# Fitting a minibinder to a fungal rhodanese domain

Our starting design is a 63-residue helical minibinder, and its target is a fungal rhodanese domain-containing protein.

Target: MAQGEQVDGKTFTLIDVREKDEFKDGTIPKAYNVPTSLGPAIWTNADEDTDGMFEDTFGFEKPERNSPLLFYCKAGVRSAMMAKYVANQLGYTDVWEYPGSYMEWVEKSKEKV

Starting binder: MNPEERVLARYIVPFLREYVSLLMRQKAKPFFEALEEFSRRQGKSPKYVMRVIYKVAKEIMNQ

Predicted complex (target, then binder):
């Protein structure tokens, strides 16, 4: 079972990059929603005023550059792109992706329930 | 959002839809060039446009 913020003894900020309506229909527990349609424009603007905009928009503080981040989407494509963007363009140094994403999590959650 | 911002918001949604993928494909320079050009056409600074983008995004996330 994926434990949102815990992988291999490390606490991750779990980010769901699916669109808002997908997120409302079901999520991995403790995930924050940063849709690919909105996130890159808001996240890219890195001055102090835009840090407040990030939190106001997405409901959590913009992570520090060294914070462990774990990205997922429905099937792993959007989250891989978002992870590469955040790592390569925004300077985040501890960026991971969940390749099986929400589809795999749902399948494995059925095995535990 | 005031009426002026609401008018701009109508153009912001298509702009994001067309151009946000540039950031996702690691093409930030073309994205910011497009943002500057869009802002110029609207008679606004890029900073002003970004503020309205924020308001649009906040509305979407609060639905």
């Amino acid at each position: 079972m994926a434990q949102g913020e815990q992988v291999d003894g490390k606490t991750f900020t779990l980010i769901d990059v699916r669109e808002k309506d997908e997120f409302k229909d079901g999520t991995i527990p403790k995930a924050y929603n940063v849709p690919t349609s909105l996130g890159p424009a808001i996240w890219t603007n890195a001055d102090e005023d835009t840090d407040g905009m990030f939190e106001d928009t997405f409901g959590f503080e913009k992570p520090e550059r060294n914070s462990p981040l774990l990205f997922y989407c429905k099937a792993g494509v959007r989250s891989a792109m978002m992870a590469k963007y955040v790592a390569n363009q925004l300077g985040y140094t501890d960026v991971w992706e969940y390749p099986g994403s929400y589809m795999e999590w749902v399948e494995k959650s059925k095995e535990k329930v | 959002m005031n009426p002026e911002e609401r008018v701009l918001a109508r153009y912001i949604v298509p702009f994001l839809r067309e151009y946000v993928s540039l950031l996702m494909r690691q093409k930030a320079k073309p994205f910011f060039e497009a943002l500057e050009e869009f802002s110029r056409r609207q008679g606004k600074s890029p900073k002003y446009v970004m503020r309205v983008i924020y308001k649009v995004a906040k509305e979407i996330m609060n639905q």

The binder's first helix lies across the target's P40, M81 and Y85. Its second touches target T44, and its third runs past target I42 and L38 toward K20.

Nothing here is measured: every structure and every effect on binding is a model's prediction. Each candidate makes replacements in the parent, the best design so far, and is compared with it.

## 1. L23D/A57L

Problem: Binder L23 rests on target P40 and Y85, and binder A57 on target L38 and I42. Is L23D/A57L a stronger or weaker binder than the parent?

Solution: Much weaker, by prediction, with no reliable pose. Charge on a nonpolar patch or crowding at 57 could each be responsible.

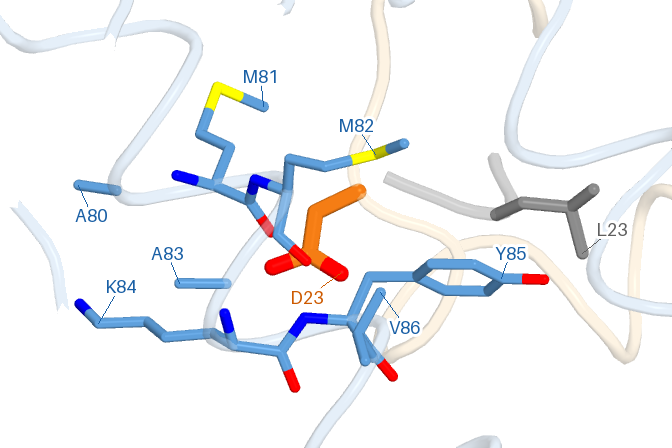
L23D overlaid on the parent's pose near target M81 and Y85, with old side chains gray, new ones orange and target residues blue. Each close-up shows one of several predicted models, with close polar atoms joined by dashes; the text counts only contacts that most of the models share.

## 2. L23Q/A57D

Problem: Suppose L23Q/A57D is introduced at those same two nonpolar contacts. What happens to binding?

Solution: It probably weakens sharply, and the model cannot place the binder with confidence. Both replacements put polar groups against greasy surfaces, so either may contribute.

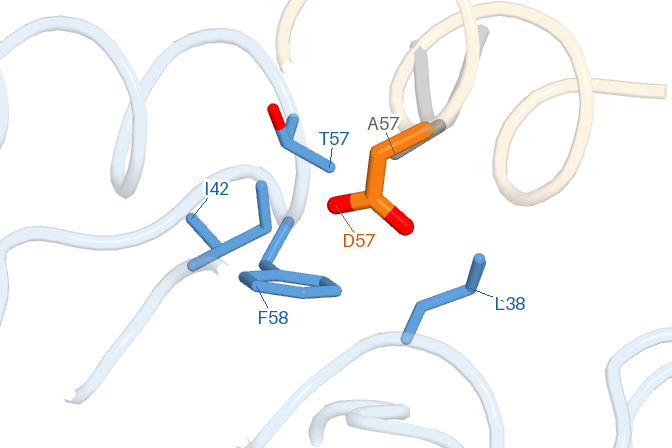
A57D overlaid on the parent's pose beside target L38 and I42.

## 3. L16V/I53V

Problem: Binder L16 only grazes target S37 and A41, and binder I53 grazes target I42. Does L16V/I53V weaken or strengthen binding?

Solution: It greatly strengthens predicted binding, and this becomes the parent. The valines themselves make little contact, but the first helix settles differently. Binder Y19 gains target P40, binder V20 gains target T36 and binder L23 gains target M81, while binder M24 loses contacts. Smaller side chains may let the helices seat better, though neither replacement can be credited alone.

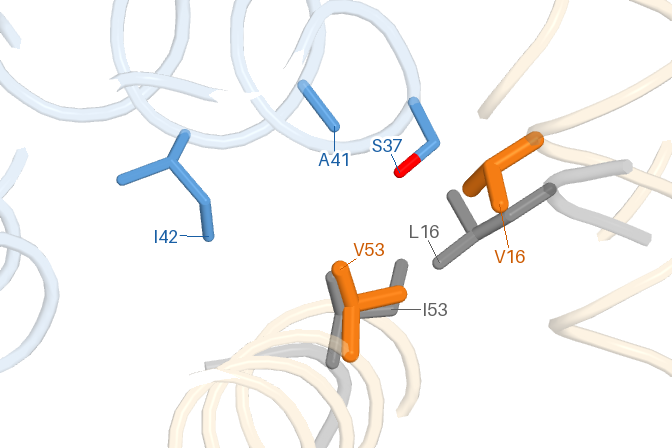
L16V/I53V with target S37, A41 and I42.

## 4. F32H/A57K

Problem: Binder F32 lies against target T44 and E48, and A57 against target L38 and I42. If we're deciding whether to order F32H/A57K, does it bind better or worse?

Solution: Far worse, the model predicts, and no dependable pose emerges. A long, charged lysine among hydrophobic residues is a plausible culprit, but the histidine may matter too.

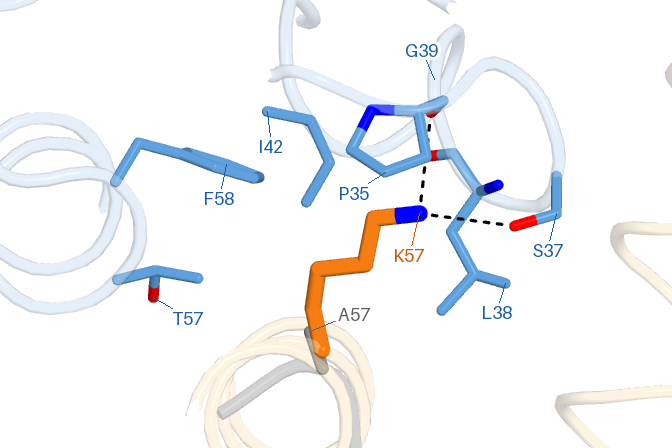
A57K near target L38, I42 and F58.

## 5. L23I

Problem: Binder L23 now touches target P40, M81 and Y85. If we introduce L23I, should we expect improvement?

Solution: No, expect a decline. Isoleucine keeps target P40 and Y85 but loses M81, and contacts shift elsewhere. Branching nearer the backbone may fit this patch less well.

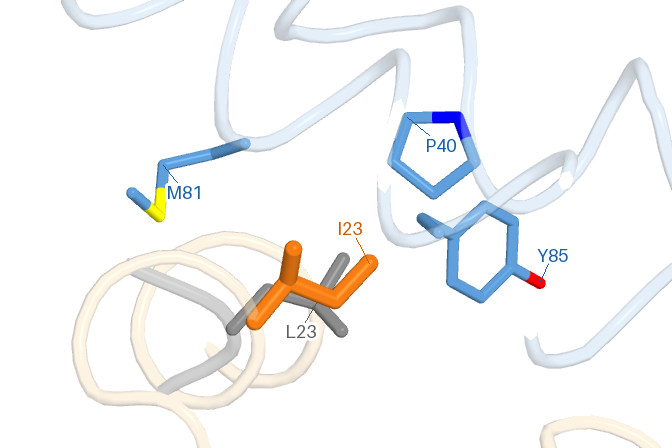
L23I with target P40, M81 and Y85.

## 6. M61N

Problem: Binder M61 nestles among target K20, N33, P35, L38, T57 and F58, and its backbone hydrogen-bonds to K20. Is M61N stronger or weaker?

Solution: It is predicted to be far weaker. Asparagine keeps the backbone bond and adds a hydrogen bond to the backbone of target T57, but the packing disappears. The new bond apparently cannot pay for an emptied pocket.

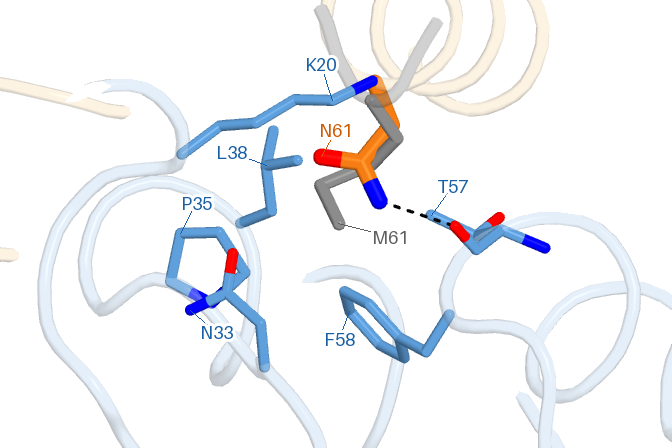
M61N among target K20, P35, L38, T57 and F58.

## 7. A57T

Problem: Suppose A57T alone replaces the binder's methyl group against target L38 and I42. What happens?

Solution: Binding probably drops steeply, with no trustworthy pose. Threonine is only modestly larger, which suggests little tolerance here for added bulk or polarity.

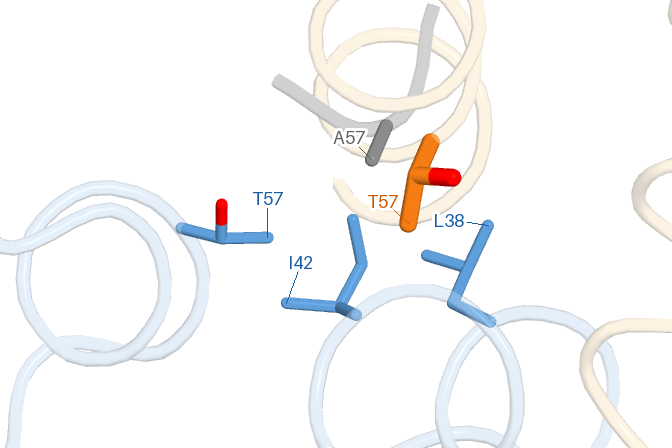
A57T overlaid on the parent's pose by target L38 and I42.

## 8. A57V/M61E

Problem: Binder A57 and M61 both contact target L38, and M61 also reaches target P35 and F58. Does A57V/M61E weaken or strengthen binding?

Solution: It greatly weakens modelled binding, leaving the placement uncertain. Valine may crowd its site, and glutamate brings charge to a largely nonpolar pocket.

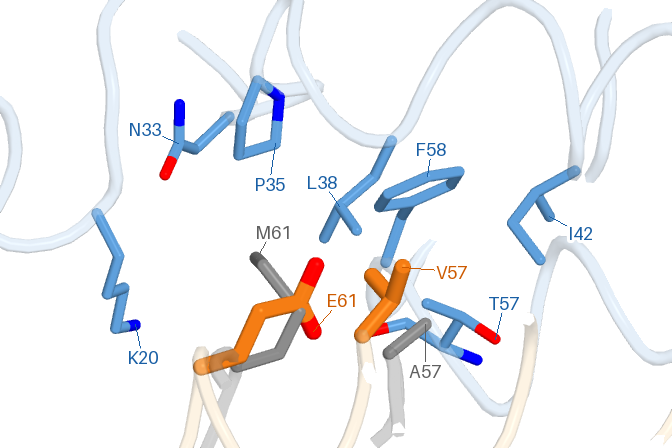
A57V/M61E overlaid on the parent's pose near target P35, L38, I42 and F58.

## 9. I60V/Q63I

Problem: Binder I60 leans on target L38, and the backbone of binder Q63 hydrogen-bonds to target K24. Before we order I60V/Q63I, does it look better or worse?

Solution: Much worse in the prediction, which finds no convincing pose. Valine may cover target L38 less well, but the contacts don't explain so large a drop.

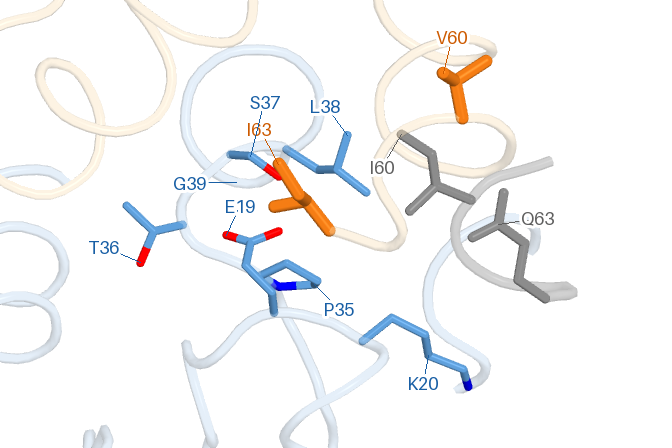
I60V/Q63I overlaid on the parent's pose near target K20 and L38.

## 10. L23M/A57W

Problem: Binder L23 sits on target P40, M81 and Y85, and A57 on target L38 and I42. Should we expect L23M/A57W to improve things?

Solution: No, expect a large decline and no well-defined pose. Tryptophan's bulk is the likelier cause, although methionine is not tested separately.

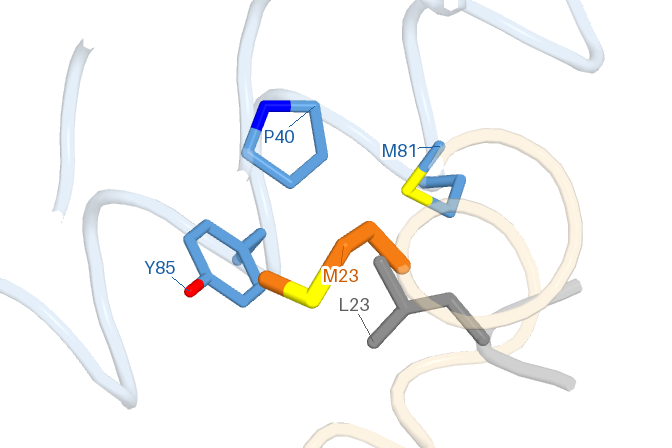
L23M overlaid on the parent's pose with target P40, M81 and Y85.

## 11. M61I

Problem: Binder M61 spans the pocket from target N33 to F58. Is M61I a stronger or weaker binder?

Solution: Far weaker, as computed. Isoleucine keeps the backbone bond and touches target P35, L38 and F58, but loses packing against K20, N33 and T57. Hydrophobicity alone seems insufficient without methionine's flexible reach.

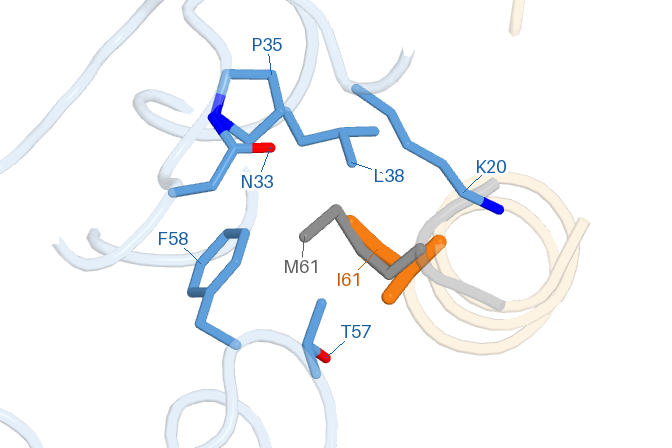
M61I among target K20, N33, P35, L38, T57 and F58.

## 12. A57F/K58N

Problem: Binder A57 meets target L38 and I42, while binder K58 brushes target D56 and T57. Suppose we introduce A57F/K58N. What happens to binding?

Solution: It probably weakens a great deal. Phenylalanine adds target A41, and asparagine hydrogen-bonds to the backbone of target D56. Yet binder Y54 loses its bond to that aspartate, and other contacts go too. The ring may displace the helix, or losing lysine's charge may hurt.

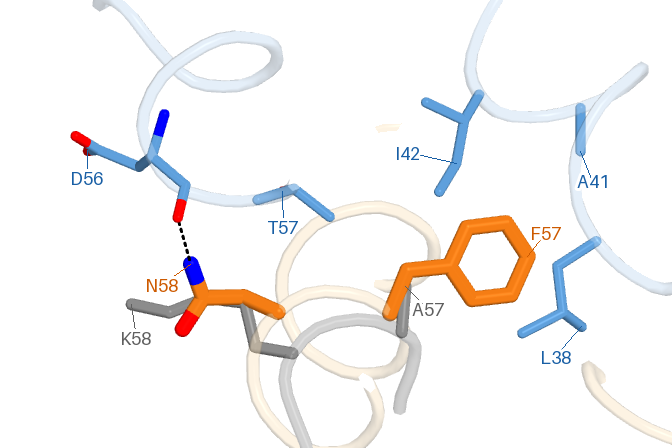
A57F/K58N with target L38, A41, I42 and D56.

## 13. M61D

Problem: Binder M61 touches target K20 as well as P35, L38 and F58. Does M61D weaken or strengthen binding?

Solution: It sharply weakens predicted binding, and no credible pose remains. Despite the nearby lysine, a short, charged side chain seems unable to substitute for methionine's packing.

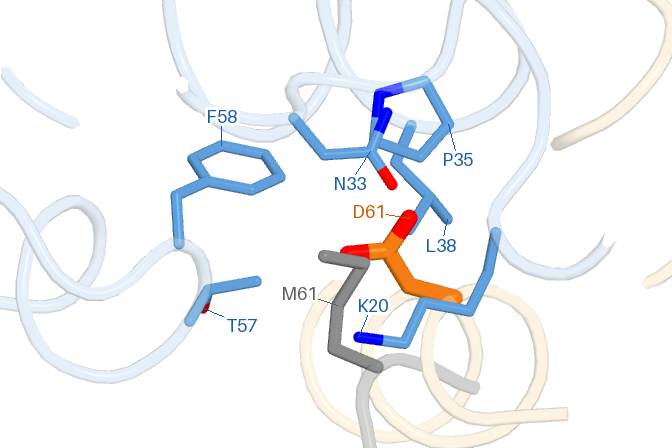
M61D overlaid on the parent's pose near target K20, P35, L38 and F58.

## 14. F32L

Problem: Binder F32 contacts target T44 and E48. If we order F32L, does it bind better or worse?

Solution: Neither; predicted binding is about the same, and the parent stays. Leucine keeps target T44 and loses E48, suggesting that the ring's contact with the glutamate is worth little.

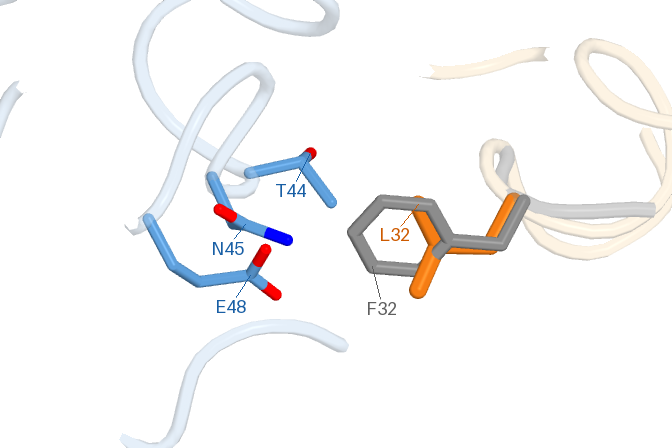
F32L beside target T44, N45 and E48.

## 15. V16F

Problem: Binder V16 only skims target S37 and A41. If we introduce V16F, should we expect improvement?

Solution: No, expect a steep decline. Phenylalanine now presses on target A41, but binder Y19, V20 and L23 lose the contacts gained in candidate 3, while binder M24 recovers its old ones. This reversal suggests that a small residue at 16 lets the first helix seat better.

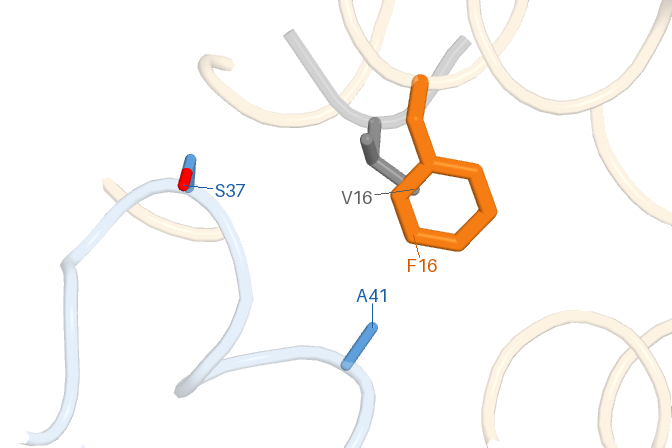
V16F with target S37 and A41.

## 16. F32R

Problem: Binder F32 sets its ring against target T44 and E48. Is F32R stronger or weaker than the parent?

Solution: Stronger, the model predicts, and it becomes the parent. Arginine still packs against target T44, hydrogen-bonds to that residue's backbone and forms a salt bridge with target E48. Contacts shift elsewhere too, with binder F31 gaining target P40. Arginine probably exploits polar partners that phenylalanine and leucine cannot.

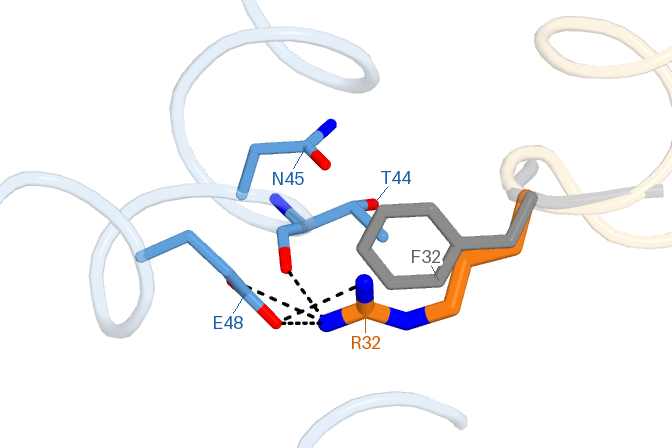
F32R beside target T44, N45 and E48.

## 17. F31L/V53R

Problem: Binder F31 covers target P40, A41 and T44, and binder V53 lightly touches target A41 and I42. Suppose F31L/V53R is introduced. What happens?

Solution: Binding likely falls a long way, and the pose becomes unreliable. Leucine offers less surface, while arginine brings bulk and charge to a nonpolar spot. Either could be the cause.

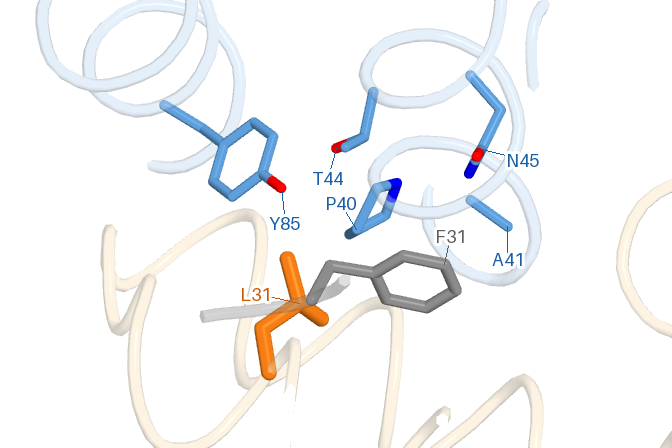
F31L overlaid on the parent's pose near target P40, A41 and T44.

## 18. Y19K

Problem: Binder Y19 rests on target P40. Does Y19K weaken or strengthen binding?

Solution: It weakens computed binding substantially. Lysine finds no lasting contact, and binder V20, L23 and F31 each lose one. Aromatic rings pack well against proline, so the tyrosine may steady this whole region.

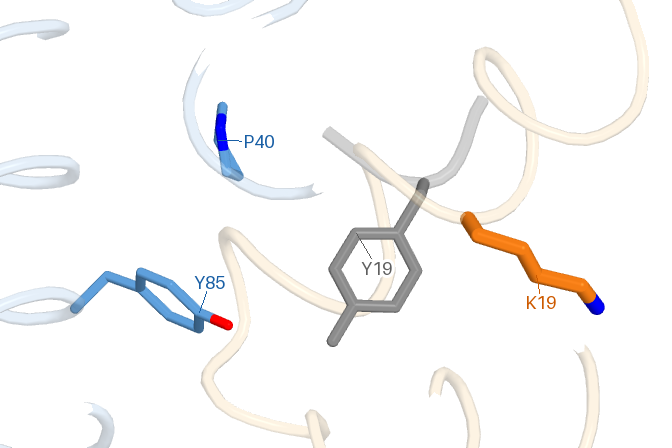
Y19K near target P40 and Y85.

## What this target wants

The best design is candidate 16, which combines L16V/I53V with F32R. It is predicted to bind far better than the start, and its modelled interface is confident.

Final binder: MNPEERVLARYIVPFVREYVSLLMRQKAKPFREALEEFSRRQGKSPKYVMRVVYKVAKEIMNQ

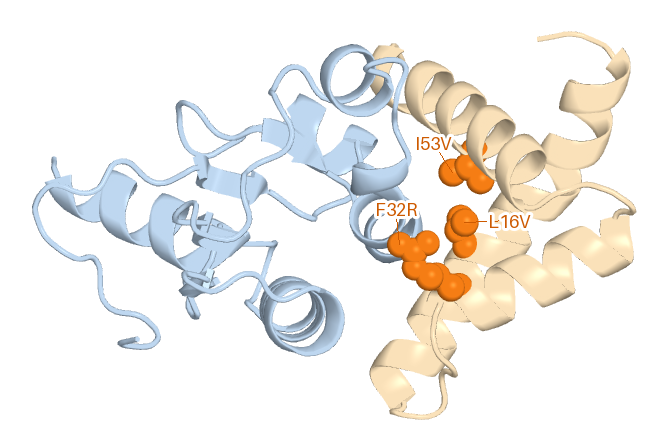
The final complex, with the target pale blue, the binder pale orange and side chains that differ from the start as orange spheres.

The predictions favor a close-fitting, mostly nonpolar interface. Binder Y19, V20 and F31 gather around target P40, and binder L23 covers target M81 and Y85, where leucine beats isoleucine. On the binder's third helix, Y54 meets target I42, A57 and I60 lie against target L38, and M61 fills the pocket by target P35 and F58.

They also favor small residues beside these contacts: valines at binder positions 16 and 53, and alanine at 57. Every candidate that changes A57 fares much worse, although only threonine is tested alone. Positive charge suits places with an acidic partner, as binder R32 pairs with target E48 and binder K58 with target D56.

On this predicted evidence, avoid bulk at binder positions 16 and 57, lysine in place of the ring at 19, and shorter or polar substitutes for methionine at 61.